The target was the iron-only hydrogenase system regulator from Bacillota.

Target sequence: MEERVAIIGIFITDSSAAAKVNDLLHEYSDCIIGRMGVPCREKSMNIISIIVSAEPGRISALSGRLGRIEGISSKAMQAQVKPGASS

Starting antibody Fv, with VH and VL each numbered sequentially: VH: QVQLVQSGAEVKKPGASVKVSCKASGYRFAHSAMHWVRQAPGQGLEWMGYIKPYFDETNYHQNFKDRVTMTRDTSISTAYMELSRLRSDDTAVYYCARESGGGIIISGFDPWGQGTTVTVSS VL: DIVMSQSPSSLSASVGDRVTITCKSSQSLRDEFFGKNLLAWYQQKPGKSPKLLIYWADKLESGVPDRFSGSGSGTDFTLTISSLQPEDFATYYCQQLLDGFTFGQGTKLEIK

Predicted complex (target, then binder):
Amino acid sequence: MEERVAIIGIFITDSSAAAKVNDLLHEYSDCIIGRMGVPCREKSMNIISIIVSAEPGRISALSGRLGRIEGISSKAMQAQVKPGASS
Amino acid sequence: QVQLVQSGAEVKKPGASVKVSCKASGYRFAHSAMHWVRQAPGQGLEWMGYIKPYFDETNYHQNFKDRVTMTRDTSISTAYMELSRLRSDDTAVYYCARESGGGIIISGFDPWGQGTTVTVSS
Amino acid sequence: DIVMSQSPSSLSASVGDRVTITCKSSQSLRDEFFGKNLLAWYQQKPGKSPKLLIYWADKLESGVPDRFSGSGSGTDFTLTISSLQPEDFATYYCQQLLDGFTFGQGTKLEIK
């Protein structure tokens, strides 16, 4: 069982979605190892970048659940693991 | 169950240093910030700083910045706070406390260690 | 530092009373990203570590009796105990978590 690292970008354009994003990320807080958030008032959005360390299935579950929230857009980028590099 | 267990009471002379340990269990130690808070006798709570163990990131309150060092050893899930050039007004109970809410929206400090009494006297 | 001012410094009340403790911050504690008020309430009994009661100003921490509640936003916040019990004798602290994690000076609650 191998943890992977991913970066997830989240753009929140609908303020009503912010609470849903917060609750979801709170549920996954045990695997979030870094966060940067920037309000972008010029474009009426909030921008969040998180760094997660978790099993690939859990990262995919978080990404999928984010994708079901209306009023945001998100994209996950998982780190590549070299062939045969796993422990 | 999440627990923070601190090292025992210390008696120090002015000018000395003290290093308090805080051993964590029941959660992923590296993934939550650890805060240090002190309480002088009969007084309120005073935030000293935090360490984020994953990247070894520290942030100290201005009042302690010149005298405090916060470190960790992730292999034994232990955080440390060292306060140097002790004065009599550093006499207090020193607490470690886990930042709740992960790395997104902080909710508070939960749990707290049992506290370590540090007495500084001549 | 964000200054946190609690009121009153101490109070006495009887079992069954409704008790209100207030906390004011020198600037808004509302988080821009999620709209949460970054304020927590703690209970500390003599000789014990603080215990988290309320987070995000109005959310009750798991295992805390529902007679405790929090309200307010921005700079003005209130902790309420709806029906005071003997075990509620303690000192109560508010804390801002927006910048610098400062605590109010505390409110000592004595039950008579």
């Amino acid at each position: 069982m191998e943890e992977r690292v991913a970066i997830i970008g989240i753009f929140i354009t609908d303020s009503s979605a912010a609470a849903k994003v917060n609750d979801l990320l709170h549920e996954y807080s045990d695997c979030i190892i870094g966060r940067m958030g920037v309000p972008c008032r010029e474009k009426s959005m909030n921008i969040i970048s998180i760094i997660v360390s978790a099993e690939p299935g859990r990262i995919s579950a978080l990404s999928g659940r984010l994708g079901r929230i209306e009023g945001i857009s998100s994209k996950a980028m998982q780190a590549q693991v070299k062939p045969g590099a796993s422990s | 169950q999440v627990q923070l267990v601190q090292s025992g009471a210390e008696v120090k002379k002015p000018g000395a240093s003290v290093k308090v340990s805080c051993k964590a269990s029941g959660y992923r130690f590296a993934h939550s910030a650890m805060h240090w808070v002190r309480q002088a006798p009969g007084q309120g709570l005073e935030w000293m700083g935090y360490i984020k163990p994953y990247f070894d990131e520290t942030n100290y309150h201005q009042n302690f910045k010149d005298r405090v060092t916060m470190t960790r050893d992730t292999s034994i899930s232990t955080a440390y706070m060292e306060l140097s050039r002790l004065r009599s007004d550093d006499t207090a109970v020193y607490y470690c406390a886990r930042e709740s809410g992960g790395g997104i929206i902080i909710s508070g400090f939960d749990p707290w260690g049992q506290g370590t009494t540090v007495t500084v006297s001549s | 530092d964000i200054v946190m001012s609690q009121s009153p410094s101490s109070l006495s009340a009887s079992v069954g009373d409704r008790v209100t403790i207030t906390c004011k911050s020198s600037q808004s504690l509302r988080d821009e990203f999620f709209g949460k008020n970054l304020l927590a309430w703690y209970q500390q009994k003599p000789g014990k570590s603080p215990k988290l009661l309320i987070y995000w100003a109005d959310k009750l921490e798991s295992g805390v009796p529902d007679r405790f509640s929090g309200s307010g936003s921005g700079t003005d916040f209130t902790l309420t105990i709806s029906s005071l019990q003997p075990e509620d004798f303690a000192t109560y602290y508010c804390q801002q978590l927006l910048d610098g994690f400062t605590f109010g000076q505390g409110t000592k609650l004595e039950i008579k």

Every structure and outcome described here was predicted by computation, and none was measured.

The first mutant, VH G102F in CDR-H3, was superior to the starting design by the score. Glycine had only grazed target Ser29, whereas phenylalanine lay against Asp23 and His26 on a target helix and made a backbone hydrogen bond to target Asn22. VH Gly103 and Ile104 also gained backbone hydrogen bonds, to target His26 and Asn22 respectively. A large nonpolar side chain probably helped seat the whole loop against the helix. This mutant became the baseline, the design on which further mutations were made.

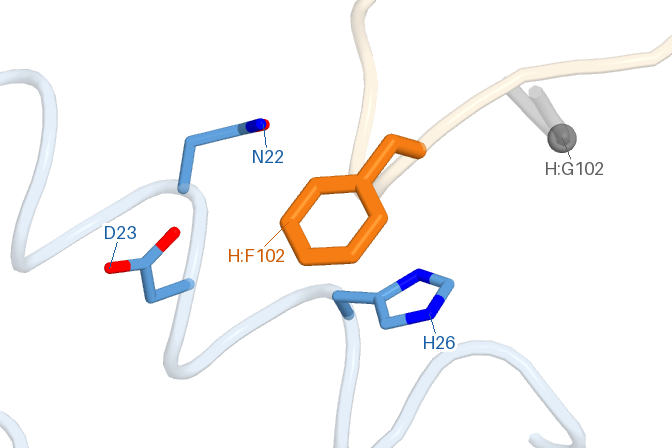
VH G102F, with the old binder laid onto the new pose, showing the old residue in gray, the new in orange and target Asn22, Asp23 and His26 in blue. These views use one predicted model apiece and draw its polar contacts as dashes; only those that persist from model to model count as bonds in the text.

VH I105H, further along the same loop, was inferior by the score and was dropped. Isoleucine had rested on target Asn22, while histidine only brushed target Arg35. VH Tyr54 picked up target Ser53, but VH Phe102 lost its contact with target Asp23, and both it and VH Gly103 lost their backbone hydrogen bonds to the helix. The isoleucine seemed to brace its neighbors in a way the polar ring could not.

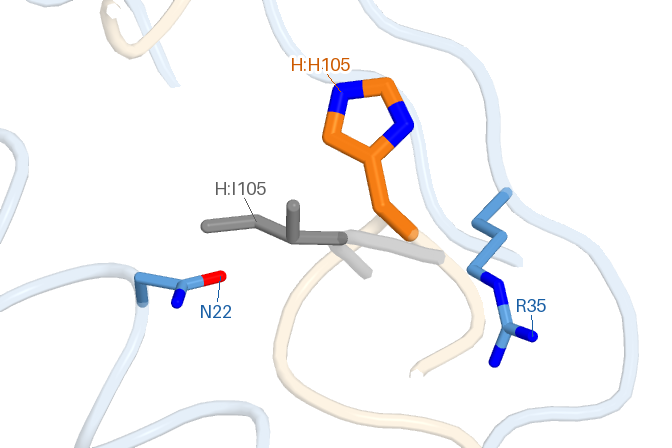
VH I105H beside target Asn22 and Arg35.

With VH I104M, also in CDR-H3, the design was superior to the baseline by the score. Methionine kept the isoleucine's backbone hydrogen bond to target Asn22 and its packing against target Arg35 and Ile48, and added target Leu25 and Met36. VH Gly103 gained a backbone hydrogen bond to target Arg35. The longer, unbranched side chain may have fitted better where the helix met the strands. The mutation was carried forward alongside VH G102F.

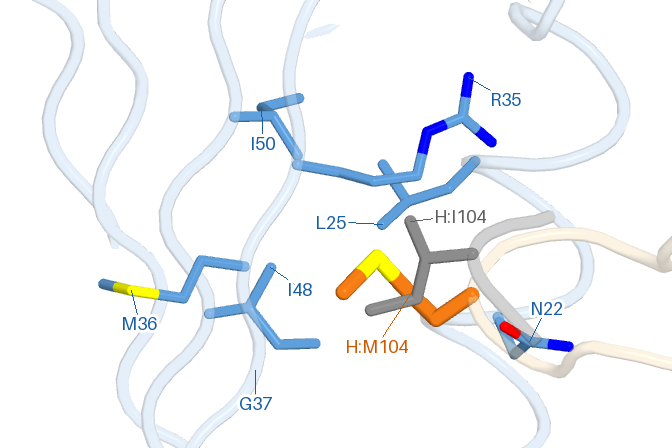
VH I104M among target Asn22, Leu25, Arg35, Met36 and Ile48.

The VH G103A mutant was far inferior by the score. Glycine had made backbone hydrogen bonds to target His26 and Arg35, but with alanine the complex could not be modelled reliably, so its contacts were unknown. This part of CDR-H3 may have lacked room for even a methyl group, or needed a backbone shape that only glycine adopts easily.

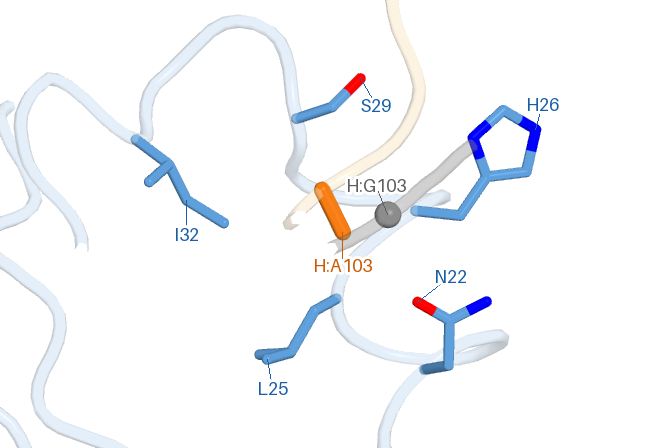
VH G103A near target Asn22, Leu25, His26, Ser29 and Ile32.

VH M104L proved inferior by the score, and methionine stayed. Leucine retained the contacts with target Asn22, Leu25, Arg35 and Ile48, reached target Ile32 and Ile50, and added a backbone hydrogen bond to Arg35, while losing target Met36. These contacts did not clearly explain the decline. Reaching Met36, or having a flexible chain, may have mattered more than touching additional residues.

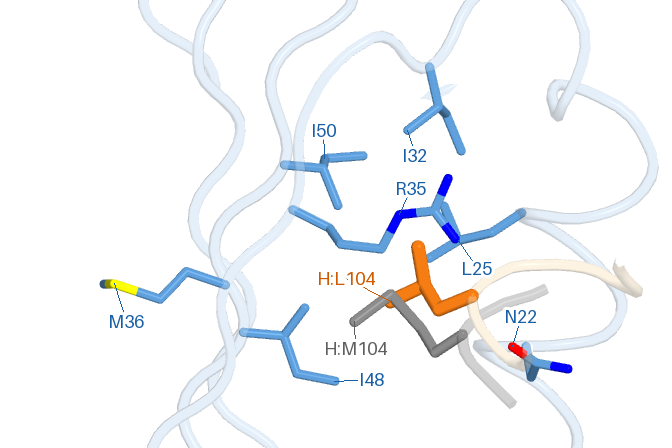
VH M104L with target Leu25, Ile32, Arg35, Met36, Ile48 and Ile50.

VH F102T gave a mutant far inferior to the baseline by the score. Threonine preserved the backbone hydrogen bond to target Asn22 and the contact with target His26, but no longer touched target Asp23. That modest difference hardly accounted for so large a fall. More plausibly, a small, partly polar side chain covered the helix surface poorly.

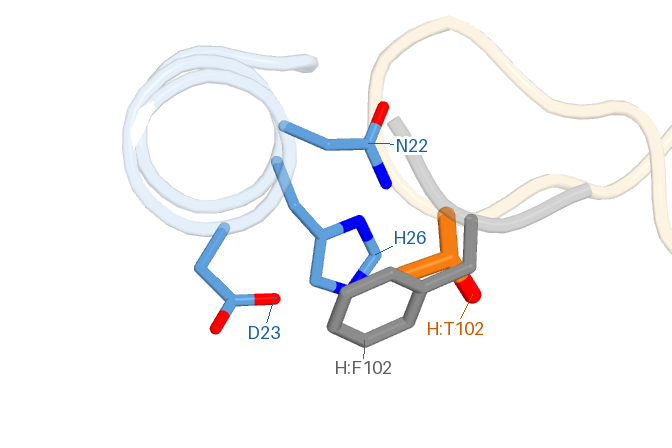
VH F102T facing target Asn22, Asp23 and His26.

In CDR-H1, VH R28Y was far inferior by the score. Arginine had lain against Asp30 in a target loop and donated a hydrogen bond to its backbone. The tyrosine mutant yielded no dependable placement on the target. A flexible, positively charged side chain presumably suited this acidic spot better than a neutral ring.

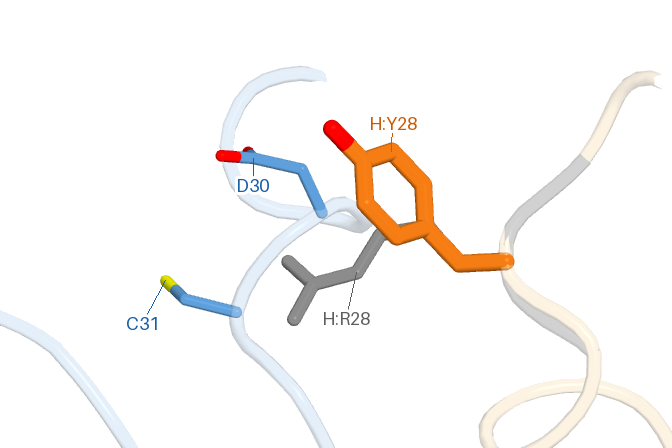
VH R28Y, with the mutant laid onto the earlier design's pose, beside target Asp30 and Cys31.

The CDR-L1 mutation VL E32D left the design about level with the baseline by the score. Glutamate had formed a salt bridge with target Arg41 and touched target Pro39, and the shorter aspartate kept only the salt bridge. This suggested that the charge mattered more than the length of the side chain. The baseline retained glutamate.

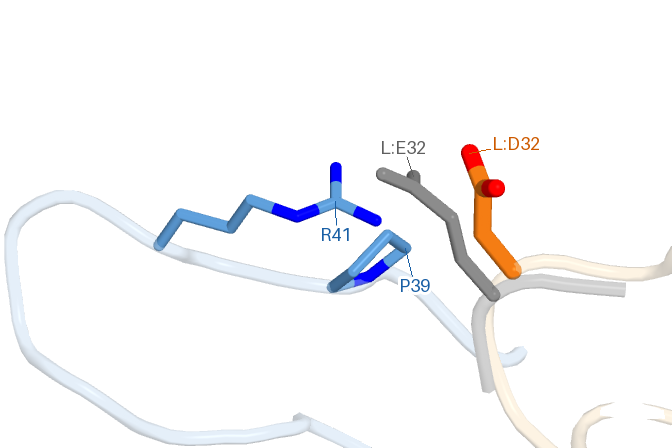
VL E32D next to target Pro39 and Arg41.

VH F55L, in CDR-H2, came out inferior by the score. Phenylalanine had covered Ile33 and Ile51 on the target's strands, whereas leucine held no consistent contact with the target. Although still hydrophobic, it probably lacked the reach and broad face that let the ring span the two isoleucines.

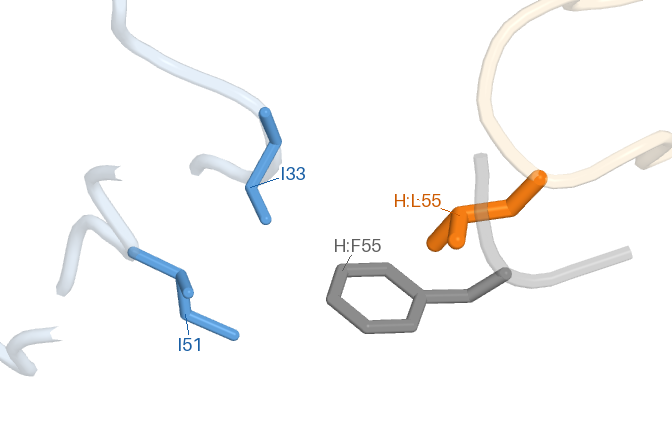
VH F55L with target Ile33 and Ile51.

The mutant carrying VH H31W in CDR-H1 was inferior to the baseline by the score. Histidine had sat against target Cys31 and Ile33 and hydrogen-bonded to the backbone of target Ile32. Tryptophan did all of this and also packed against Ile32, so the contacts offered no explanation. The larger ring may have been harder to accommodate.

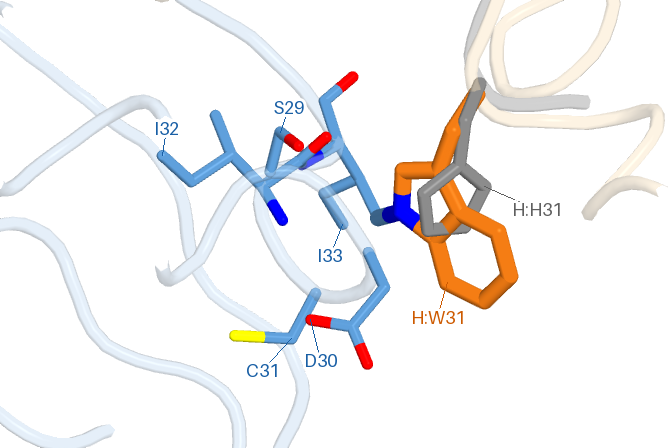
VH H31W alongside target Ser29, Asp30, Cys31, Ile32 and Ile33.

VL F34I, in CDR-L1, made the design far inferior by the score. Phenylalanine had leaned on Ala18 and Asn22 of the target helix, and the isoleucine mutant gave no trustworthy model of the complex. A shorter, branched side chain may have been unable to replace the flat ring on the helix that CDR-H3 also gripped.

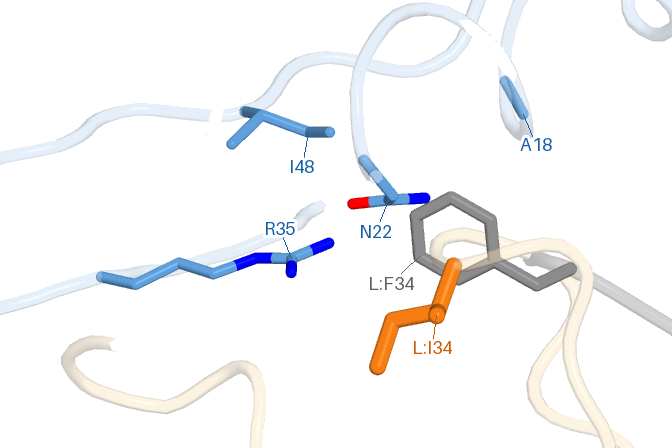
VL F34I near target Ala18, Asn22, Arg35 and Ile48.

For VH Y54S in CDR-H2, the result was far inferior by the score. Tyrosine had packed against target Ile33, which serine scarcely reached. Further away, VH Gly103 lost its backbone hydrogen bond to target Arg35, and VL Phe33 lost contact with target Ile47. Removing the ring likely uncovered part of a hydrophobic patch and let the antibody shift.

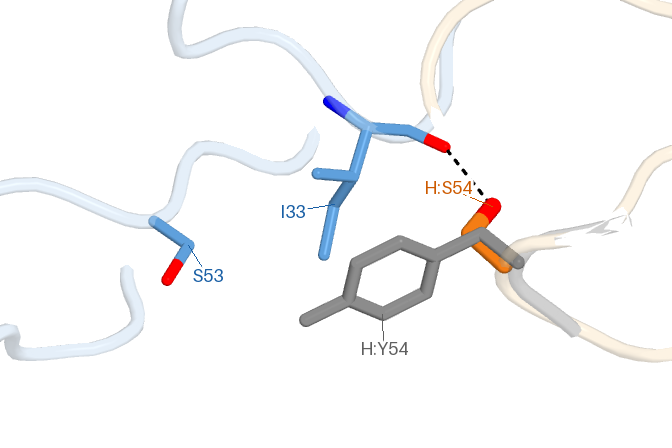
VH Y54S beside target Ile33 and Ser53.

VH F102I was roughly equal to the baseline by the score, and phenylalanine was kept. Isoleucine held the backbone hydrogen bond to target Asn22 and the packing against target His26, while giving up target Asp23. Threonine had made the same contacts and fared much worse, so the Asp23 contact appeared dispensable. The comparison pointed to nonpolar bulk as the useful property, with no strict need for a ring.

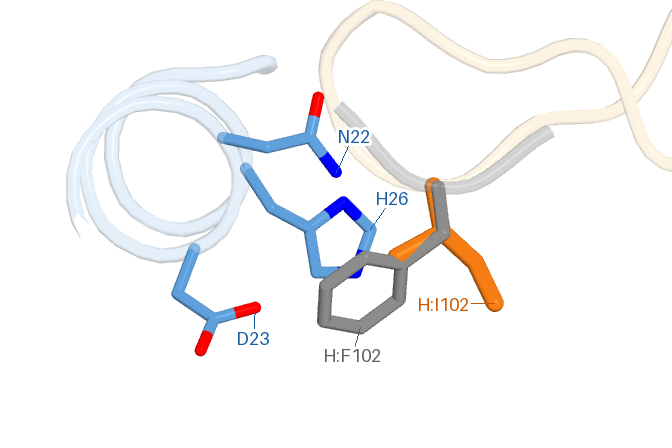
VH F102I with target Asn22, Asp23 and His26.

VH F102G restored the starting residue and was far inferior by the score. Glycine merely skimmed target Asn22 and His26, without the phenylalanine's packing or backbone hydrogen bond. The hydrogen bonds from VH Arg28 to target Asp30 and from VH Gly103 to target His26 disappeared, as did the contact of VH Ile105 with target Asn22. New contacts did not compensate: VH His31 met target Ser53, VL Phe34 met target Ile48, and the VH Gly101 backbone bonded to target His26. As in the first mutant, bulk here seemed to organize the surrounding interface.

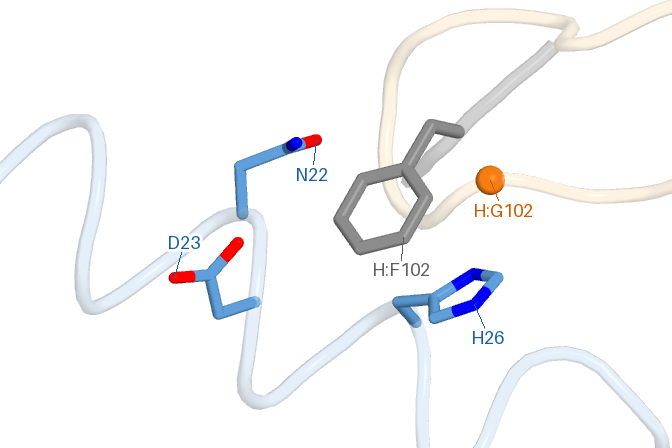
VH F102G by target Asn22, Asp23 and His26.

The VH F55M mutant was inferior by the score. Like leucine, methionine lost the ring's contacts with target Ile33 and Ile51 and found no lasting replacement. Two aliphatic side chains had now fallen short, suggesting that hydrophobicity alone was insufficient at this position.

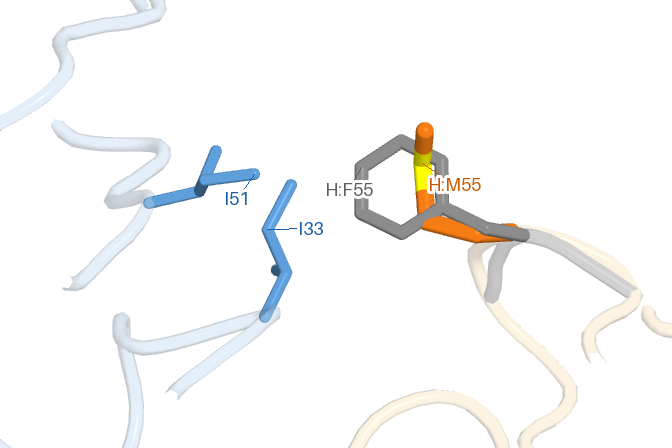
VH F55M near target Ile33 and Ile51.

VH G103H turned out far inferior to the baseline by the score. Where glycine had made backbone hydrogen bonds to target His26 and Arg35, histidine left the antibody's placement too uncertain to interpret. With both a small and a large substitution faring badly, the likeliest reading was that this position tolerated side chains poorly.

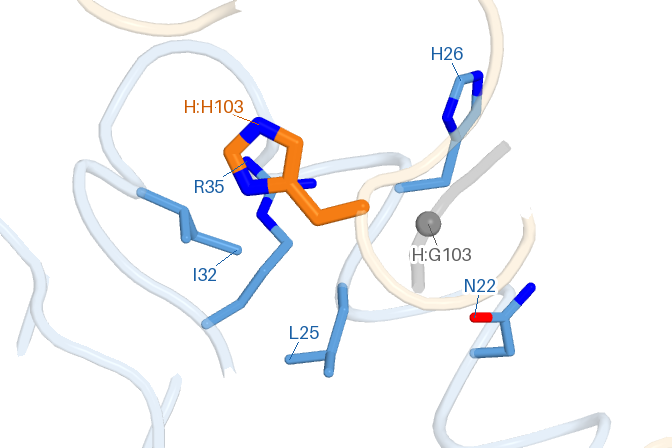
VH G103H, with the mutant laid onto the earlier design's pose, among target Asn22, Leu25, His26, Ile32 and Arg35.

VL F33I, in CDR-L1, was superior by the score and joined the baseline. Phenylalanine had contacted Gly37, Val38, Asn46, Ile47 and Ile48 on the target's strands. Isoleucine kept target Gly37, Val38 and Asn46, added Pro39, and released Ile47 and Ile48. Neighboring VL Phe34 now reached target Ile48, while VH Gly103 lost its backbone hydrogen bond to target Arg35, which was apparently not essential. The smaller side chain may have fitted the strand surface better and left room for the adjacent ring.

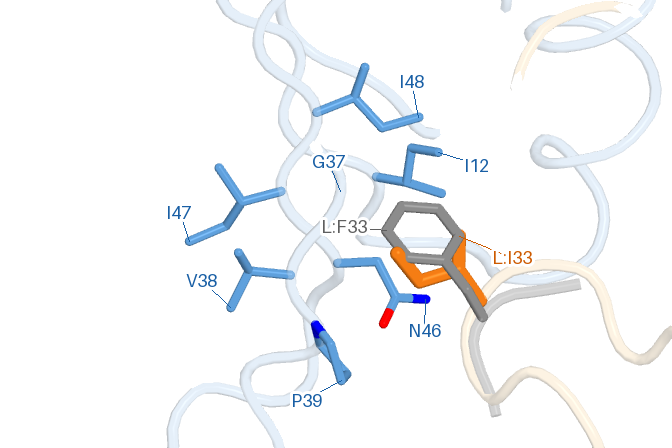
VL F33I with target Gly37, Val38, Pro39, Asn46, Ile47 and Ile48.

VH F55Y was inferior to this updated baseline by the score and was not adopted. Tyrosine still touched target Ile33, added target Gly34 and hydrogen-bonded to the backbone of both, but it lost target Ile51. The hydroxyl may have drawn the ring away from its hydrophobic seat. Every replacement tried here had lost Ile51, which hinted that this contact outweighed the new hydrogen bonds.

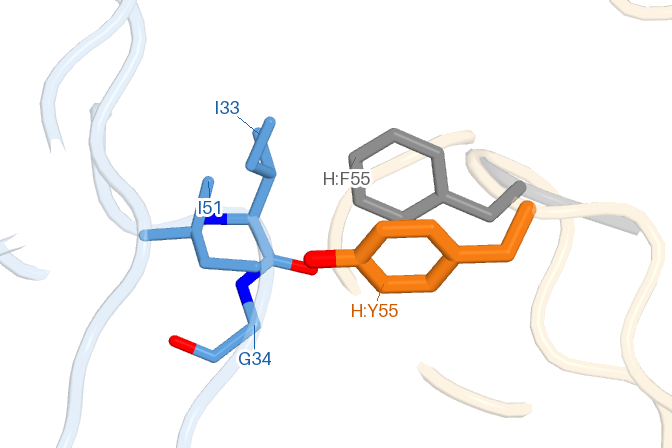
VH F55Y beside target Ile33, Gly34 and Ile51.

The best design combined VH G102F, VH I104M and VL F33I. It was far superior to the starting design by the score, and its interface was predicted with confidence.

Final sequence: VH: QVQLVQSGAEVKKPGASVKVSCKASGYRFAHSAMHWVRQAPGQGLEWMGYIKPYFDETNYHQNFKDRVTMTRDTSISTAYMELSRLRSDDTAVYYCARESGFGMIISGFDPWGQGTTVTVSS VL: DIVMSQSPSSLSASVGDRVTITCKSSQSLRDEIFGKNLLAWYQQKPGKSPKLLIYWADKLESGVPDRFSGSGSGTDFTLTISSLQPEDFATYYCQQLLDGFTFGQGTKLEIK

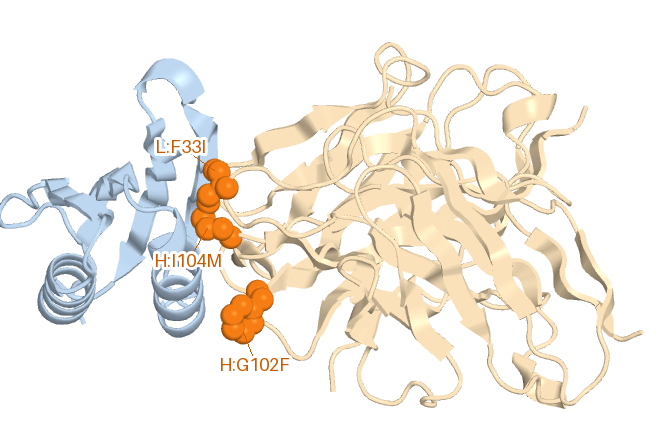
The whole final complex, with the target in pale blue, the antibody in pale orange and the side chains changed by VH G102F, VH I104M and VL F33I as orange spheres.

The predictions favored a CDR-H3 held against target Asn22 and His26 by backbone hydrogen bonds and supported by nonpolar side chains. That meant phenylalanine or isoleucine at VH 102, glycine at VH 103, methionine at VH 104 reaching target Leu25, Met36 and Ile48, and isoleucine at VH 105. Aromatic rings were preferred at VH Tyr54 and Phe55, over the patch formed by target Ile33 and Ile51, and at VL Phe34, against target Ala18 and Asn22. VL 33 did better with the more compact isoleucine. Among the polar positions, the models favored VH Arg28 and His31 by the target's Asp30 loop, and either acidic residue at VL 32 opposite target Arg41.

The changes to avoid, on these predictions, were a side chain at VH 103, small or polar residues at VH 102, leucine at VH 104, histidine at VH 105, bulky aromatics at VH 28 or 31, and loss of the ring at VH 54, VH 55 or VL 34. Extra contacts alone were a poor guide to predicted binding, since VH M104L, H31W and F55Y each made new ones and were still inferior by the score.